Reshaping a nanobody against a Streptomyces CdiI immunity protein

The starting design is a nanobody (VHH) that lies against the helices and a short strand of its target, a CdiI immunity protein domain-containing protein from Streptomyces. Every structure and binding outcome here is a computer prediction, and none has been measured.

Target sequence: MDTNGTTPVADLLHWRGELPSLIKDAYAAETPAFLTRAHAAAATSKLLTGRARPDELTDWAQAVEFLEDLDFEAGQVDLLTQFLIEISTPELFEPITVELCRRWHHRLTRPTLPSSLEG

Starting design: EVQLVESGGGLVQPGGSLRLSCAASGFTLSSAYASWVRQAPGKGLEWVAVILGSRGHPDYVDSVKGRFTISRDNAKKSLYLQMNSLRAEDTAVYYCARRVQDSSGGFSSELVRGQGTLVTVSS

Here is the predicted structure of the unmutated complex.
Amino acid sequence: MDTNGTTPVADLLHWRGELPSLIKDAYAAETPAFLTRAHAAAATSKLLTGRARPDELTDWAQAVEFLEDLDFEAGQVDLLTQFLIEISTPELFEPITVELCRRWHHRLTRPTLPSSLEG
Amino acid sequence: EVQLVESGGGLVQPGGSLRLSCAASGFTLSSAYASWVRQAPGKGLEWVAVILGSRGHPDYVDSVKGRFTISRDNAKKSLYLQMNSLRAEDTAVYYCARRVQDSSGGFSSELVRGQGTLVTVSS
Repeated sequence: MDTNGTTPVADLLHWRGELPSLIKDAYAAETPAFLTRAHAAAATSKLLTGRARPDELTDWAQAVEFLEDLDFEAGQVDLLTQFLIEISTPELFEPITVELCRRWHHRLTRPTLPSSLEG
Repeated sequence: EVQLVESGGGLVQPGGSLRLSCAASGFTLSSAYASWVRQAPGKGLEWVAVILGSRGHPDYVDSVKGRFTISRDNAKKSLYLQMNSLRAEDTAVYYCARRVQDSSGGFSSELVRGQGTLVTVSS
């Protein structure tokens, strides 16, 4: 599970490969995780471009959500928390669809406003 | 077997306060996810507040920011929601929810929630 120059957690966050292996390696390593808008946007892009199924996106979100040492890009905690909760728990929110992912991708890629000081 | 029990709900007038508690039993405390969700009469579930990560970053739906405070006591395996300045639209059954990782070290995890506690905000 050595990824010369990267960590298993980084590989999971970037979704560099097949989820079962990525999850196994990331959980065994237990290194700190830092989730960004770019990670989340790229994950929704995988679904939007047909490179991931809805159930795989949910699996990815659940794996990231459960990382014990998970932290977030500064100023983006609210956005990324909402993203993870909605994607990881479609039975409580809404089904994972192209439309949902299109809305999320837009939210994750638009510029942040300076006046959002507290978030 | 993991069980969550919510308590602290009741009837309160607008502007009032309630403190909800969620006690957990029968599982390990390795999970970093803890949240409150609610379901208003005739509506779907709405996420209310969450603590994610080992550092306990709290976050809230916009409609409750500044009025509700989520907190966690890992030693007591408890999650709390302090609700202040309650409004009629806060009327709902409130559930605590946690995700529990199975012991296999595999991918699988399970979202667990209790039976809920009713909060009614009415004059």

Numbering is sequential along each chain, with no antibody scheme applied. In the binder's CDR1, Y33 rests on target E65. In CDR2, V50 meets target I85, and L52 sits among target F72, T81 and L84. Binder R55 forms a salt bridge and H57 a hydrogen bond with target D71, while binder D59 lies near the like charge of target D78.

In CDR3, R99 forms a salt bridge with target E65, hydrogen-bonds to T89 and leans on Q62 and F66. Binder Q101 and F107 meet target Y27 and A63, respectively. From the framework, L45 touches target L92, and W47 covers target I85 and F93. Each trial makes swaps in the best design so far, called the parent, and is compared with it.

Problem 1. What do S30N, Y33H, G53K and S109H do to the starting design?

Solution. Predicted stability stays about the same. Binder H33 adds a hydrogen bond to target E65 and contact with I85, K53 forms a salt bridge with target E68, and H109 hydrogen-bonds to target D59. Binder N30 only grazes target F66. The new polar contacts bring no net gain, perhaps because they replace favorable interactions with water. The swaps are dropped.

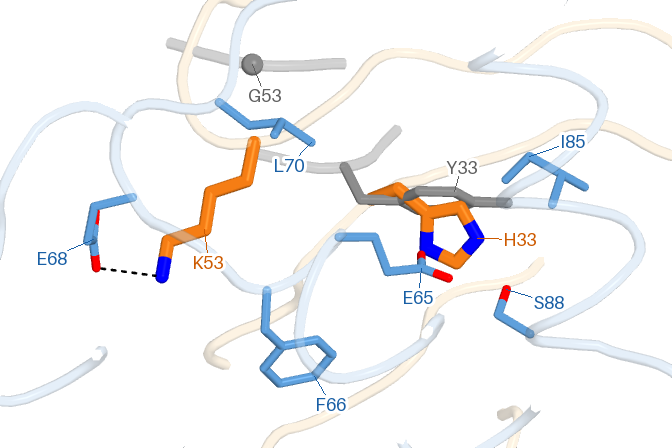
Y33H and G53K near target E65, E68 and I85, with old side chains gray, new ones orange and target residues blue. Dashes in these pictures mark polar contacts in a single prediction; some don't hold up in repeat predictions, and the text doesn't count them.

Problem 2. How does V50T, in CDR2, compare with the parent?

Solution. This swap is predicted to stabilize the complex. Threonine has nearly the shape of valine, with a hydroxyl replacing a methyl group, and both rest against target I85. The contacts therefore do not explain the gain. V50T is carried forward.

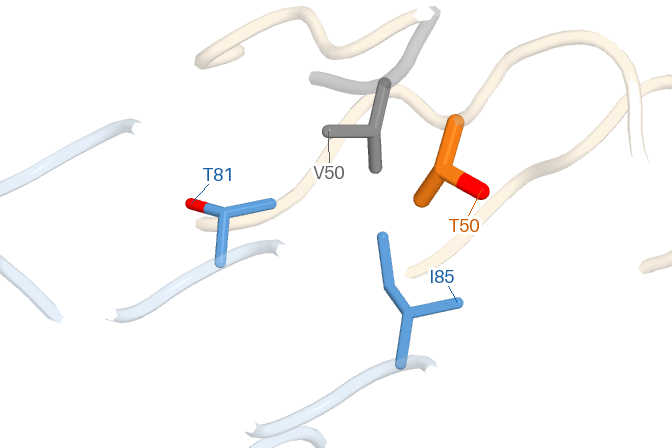
V50T beside target T81 and I85.

Problem 3. What happens with Y33R, in CDR1?

Solution. The swap is predicted to destabilize the complex. Arginine keeps the contact with target E65, adds a salt bridge to it and reaches I85. However, binder L52, R55 and H57 lose packing against target T81, D71 and F72, respectively. Fitting the long side chain may cost CDR2 more than the charge pair returns. Y33 stays.

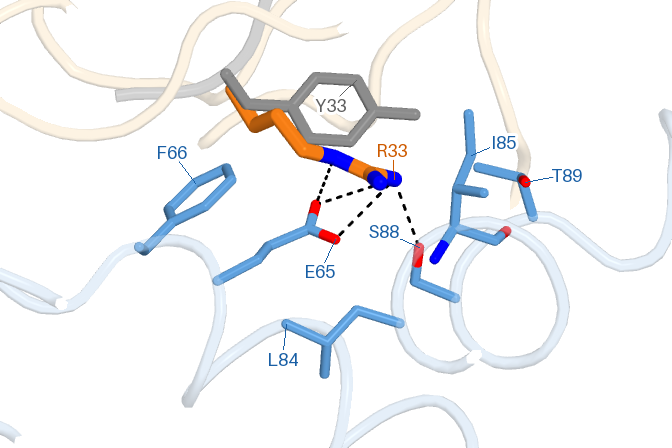
Y33R with target E65, F66 and I85.

Problem 4. What is the effect of P58T and D59W, neighbors in CDR2?

Solution. Together they are predicted to stabilize the complex. Binder T58, like the proline, only brushes target D78. Binder W59 removes a negative charge near that aspartate and spreads across target D78, T81 and I85. Elsewhere, binder S54 gains a backbone hydrogen bond with target E68, and W47 reaches target T89. Less repulsion and broader packing are plausible reasons, though neither swap is tested alone. Both join the parent.

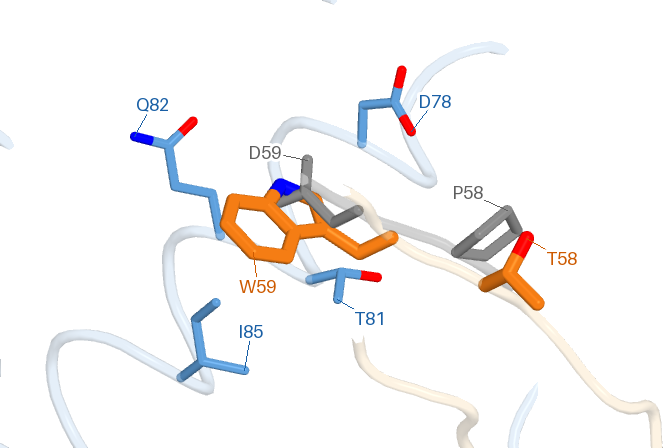
D59W and P58T near target D78, T81, Q82 and I85.

Problem 5. How does the parent respond to Y33S with W59D?

Solution. The complex is predicted to be about as stable as before. Binder S33 trades the tyrosine's packing against target E65 and F66 for a hydrogen bond to E65, and binder D59 only skims the helix that tryptophan covers. Meanwhile, binder V37, T50 and L52 gain contact with target L92, I85 and L84, respectively, which may offset the loss of the rings. The parent is unchanged.

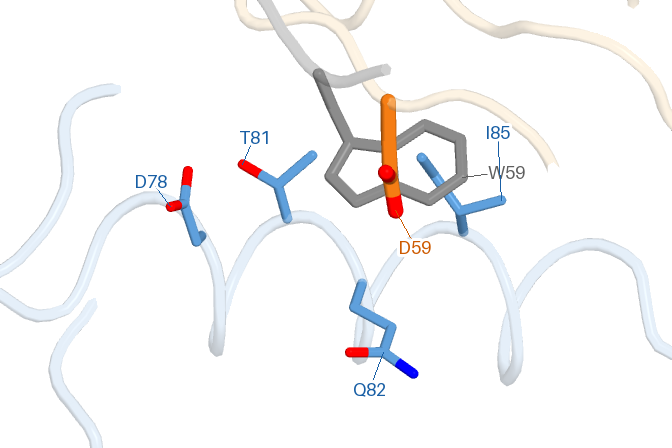
W59D facing target D78, T81, Q82 and I85.

Problem 6. What follows from A32P, R55G, W59D and F107G?

Solution. A large destabilization is predicted. Binder G55 loses the salt bridges to target D69 and D71, G107 gives up the ring's seat among target Y27, Q62, A63 and F66, and binder D59 scarcely reaches target Q82. Binder P32 meets target E65, and the whole nanobody shifts. Removing several large side chains probably leaves the original pose poorly supported. None of the swaps is kept.

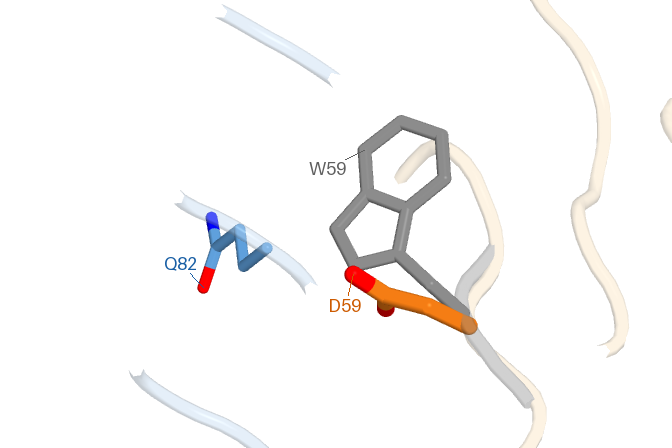
W59D near target Q82, with the old binder laid onto the new pose.

Problem 7. What do R99Y and S109R do in CDR3?

Solution. They are predicted to destabilize the complex greatly. Binder Y99 keeps the contact with target F66 and the hydrogen bond to the S88 backbone, but loses the salt bridge that arginine makes with target E91 in this parent. Binder R109, at a previously unengaged position, takes over contact with target Q62. The missing charge pair is a likely cost, though R109 could contribute. The parent stands.

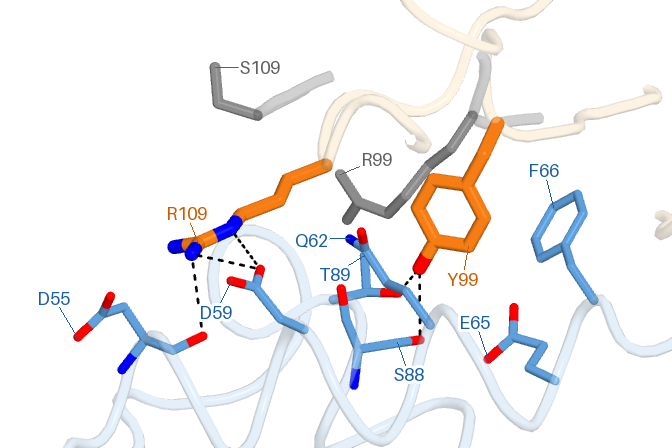
R99Y and S109R among target Q62, F66 and S88.

Problem 8. How does H57Y, in CDR2, fare alone?

Solution. On its own, it is predicted to destabilize the complex. Tyrosine repeats the histidine's hydrogen bond to target D71 and its packing against D71, F72 and V77, so the contacts offer no clear reason. The parent keeps H57.

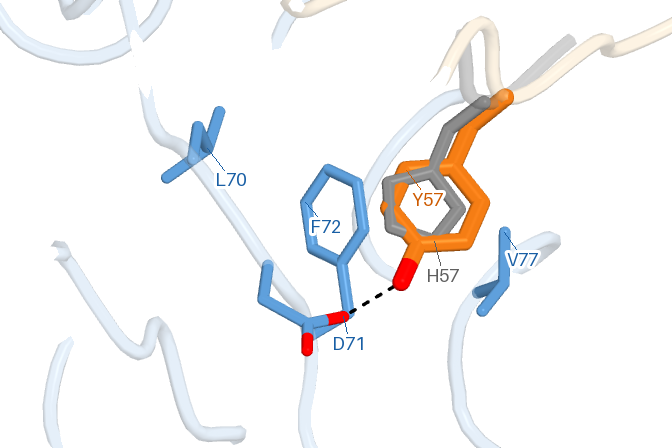
H57Y beside target D71, F72 and V77.

Problem 9. What comes of combining Y33R, A34S, T50V and W59D?

Solution. The prediction is a strongly destabilized complex. Binder R33 pairs with target E65 but leaves F66, S34 makes no lasting contact, and V50 rests on target I85. Binder D59 again brings its charge close to target D78. The set reverses two accepted swaps and repeats the one from trial 3, so several costs may add up. It is discarded.

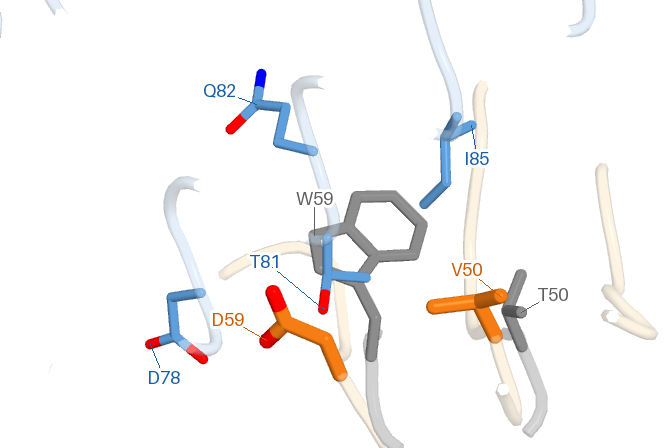
W59D and T50V near target D78, T81 and I85.

Problem 10. What changes with S30Y in CDR1 and S54Y in CDR2?

Solution. This pair is predicted to destabilize the complex. Binder Y30, like the serine, only grazes target E68. Binder Y54 keeps the backbone-to-backbone bond with E68 and touches target D69, but loses the serine's other hydrogen bond to the E68 backbone. A small polar side chain may suit this spot better than a ring. Both serines stay.

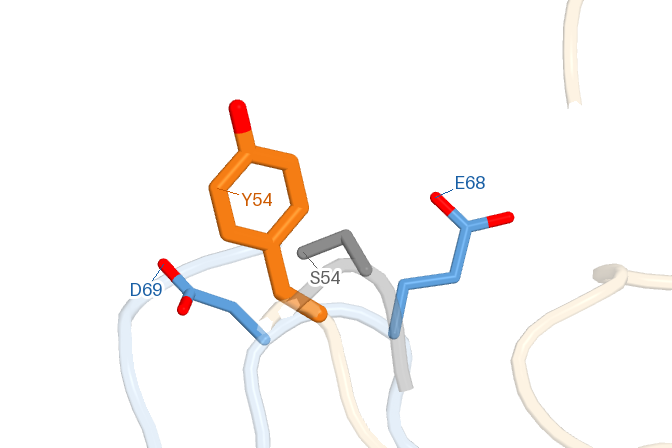
S54Y next to target E68 and D69.

Problem 11. Where do R55S and S109I leave the design?

Solution. They are predicted to destabilize the complex sharply. Binder S55 is short and neutral, so the salt bridges to target D69 and D71 vanish, and neighboring S54 loses a hydrogen bond to target E68. Binder I109 gains contact with target Q62 and F66, while Y33 loses F66. Withdrawal from the acidic patch is a plausible cause, but the swaps are not separated. Neither is kept.

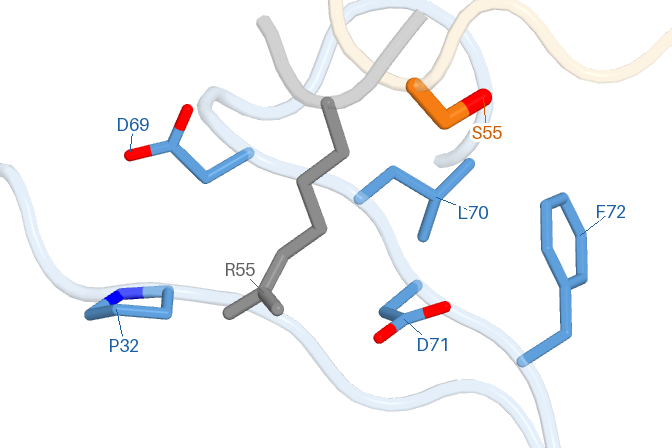
R55S near target D69, L70 and D71.

Problem 12. How do Y33Q, L52I, R55E and F107Y fare together?

Solution. Destabilization is predicted. Binder Q33 hydrogen-bonds to target E65, but I52 holds only target F72, giving up E65 and T81. Binder E55 makes no lasting contact, as might be expected of an acid near target D69 and D71. Binder Y107 moves from the phenylalanine's site to target P20, I23 and D59. Any of these could contribute, and the parent remains.

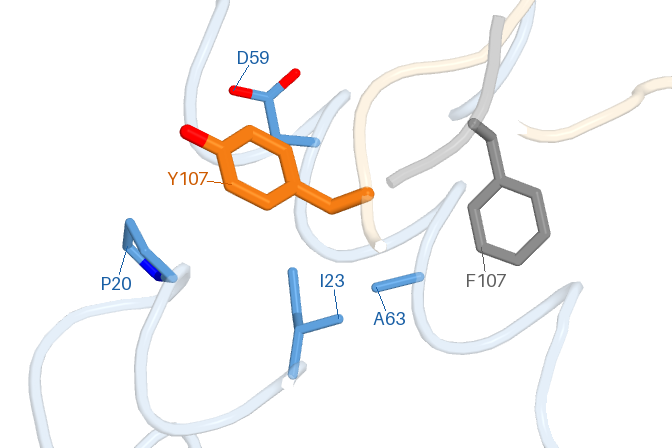
F107Y with target P20, I23, D59 and A63, the old binder laid onto the new pose.

Problem 13. What is the result of S31K, Y33L, T50G and L52T?

Solution. These swaps are predicted to destabilize the complex severely. Binder K31 exchanges contact with target F66 for a salt bridge to E68, and L33 lies against target E65 and I85. Binder G50 and T52 have no lasting contact, leaving the leucine's place among target E65, F72 and T81 unfilled. That lost packing may outweigh the new charge pair. The set is dropped.

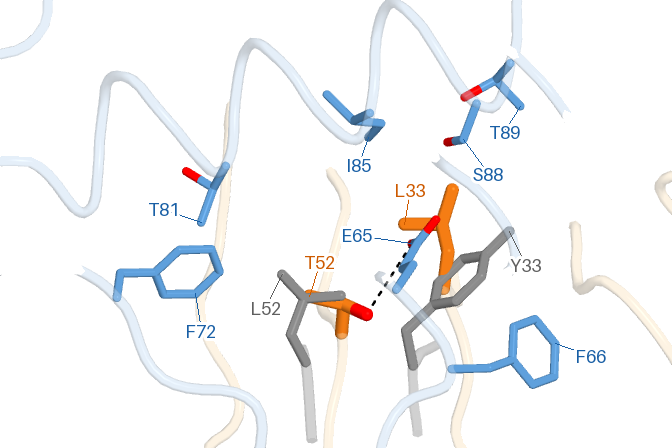
Y33L and L52T among target E65, F72, T81 and I85.

Problem 14. What does Y33S do when paired with L52S?

Solution. The pair is predicted to destabilize the complex. Binder S33 stays against target E65 and F66 and adds a hydrogen bond to E65, whereas S52 loses target F72 and T81. Since Y33S is tolerated in trial 5, suspicion falls on losing the leucine, although the accompanying swaps differ. The parent is retained.

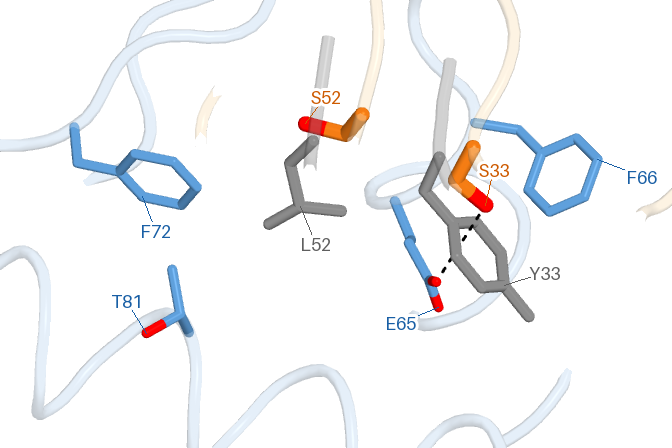
Y33S and L52S near target E65, F66, F72 and T81.

Problem 15. What happens with Y33S, R55K, H57Y and W59D?

Solution. The combination is predicted to stabilize the complex. Binder S33 hydrogen-bonds to target E65, and binder D59 only skims the target. As in trial 5, binder V37, T50 and L52 gain target L92, I85 and L84. Binder K55 touches target D71 without the arginine's salt bridges, while Y57 keeps the histidine's contacts and extends to target T81.

Y33S with W59D is neutral in trial 5, and H57Y alone is unfavorable in trial 8, so context seems to matter. Removing the tryptophan may free target T81 for the tyrosine, but R55K is never isolated and may also contribute. All four swaps are carried forward.

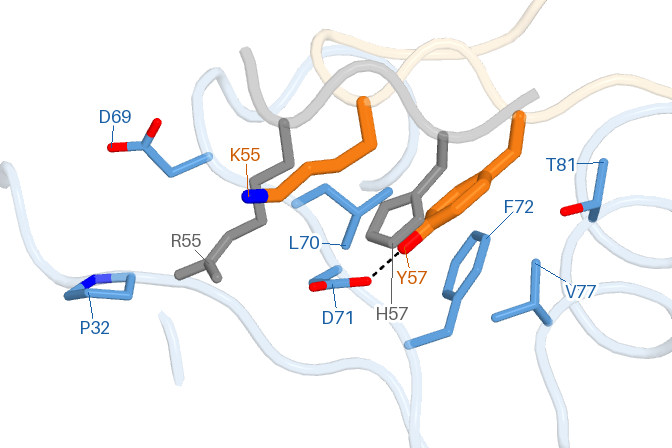
H57Y and R55K beside target D69, D71, F72, V77 and T81.

Problem 16. How does this parent respond to K55M, Y57P, D59T and R99Y?

Solution. The complex is predicted to be heavily destabilized. Binder M55 and P57 both let go of target D71, though proline still meets F72, V77 and T81. Binder T59 gains a hydrogen bond to target Q82, and Y99 replaces the salt bridge to target E91 with a hydrogen bond. Poorer pairing with D71 and E91 is a reasonable inference. The swaps are not kept.

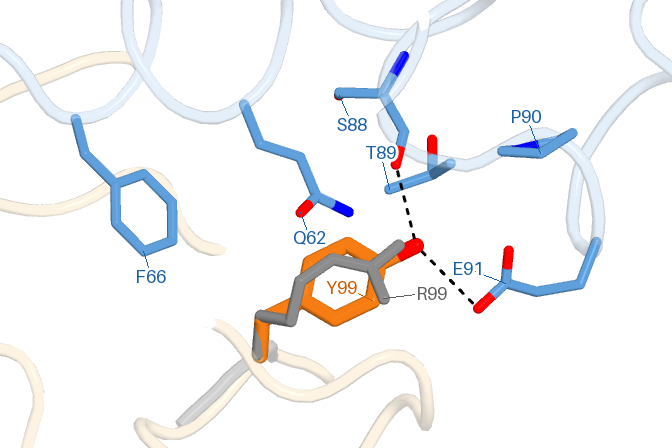
R99Y among target F66, S88, T89 and E91.

The best design overall comes from trial 15. It carries Y33S, V50T, R55K, H57Y and P58T, with position 59 back at aspartate. Its interface is modelled with confidence, and its complex is predicted to be far more stable than the starting one.

Final design: EVQLVESGGGLVQPGGSLRLSCAASGFTLSSASASWVRQAPGKGLEWVATILGSKGYTDYVDSVKGRFTISRDNAKKSLYLQMNSLRAEDTAVYYCARRVQDSSGGFSSELVRGQGTLVTVSS

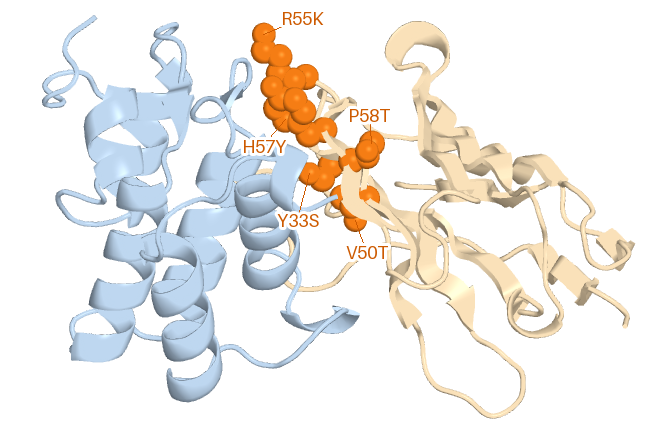
The whole final complex, with the target pale blue, the binder pale orange and side chains that differ from the start as orange spheres.

For this target, the predictions favor a CDR2 that fits closely between the strand and the neighboring helix. That means leucine at binder 52 against target F72 and L84, threonine at 50 against target I85, and a ring at 57 that can hydrogen-bond to target D71. Tyrosine is favored at 57 only alongside S33, K55 and D59, with that small serine bonding to target E65. The predictions also favor positive charge opposite the target's acids: lysine or arginine at binder 55 near D71, and arginine at 99 near E91. Binder F107 covers target Y27 and F66, while V37, W47 and L111, never swapped here, cover the patch around target L92.

The predictions argue against shrinking binder 52, removing the positive charge at 55 or 99, replacing F107, or placing arginine at 33, though only the last is tested alone. They do not reliably reward an extra salt bridge or hydrogen bond, and instead favor swaps that fit with their neighbors and preserve the surrounding packing.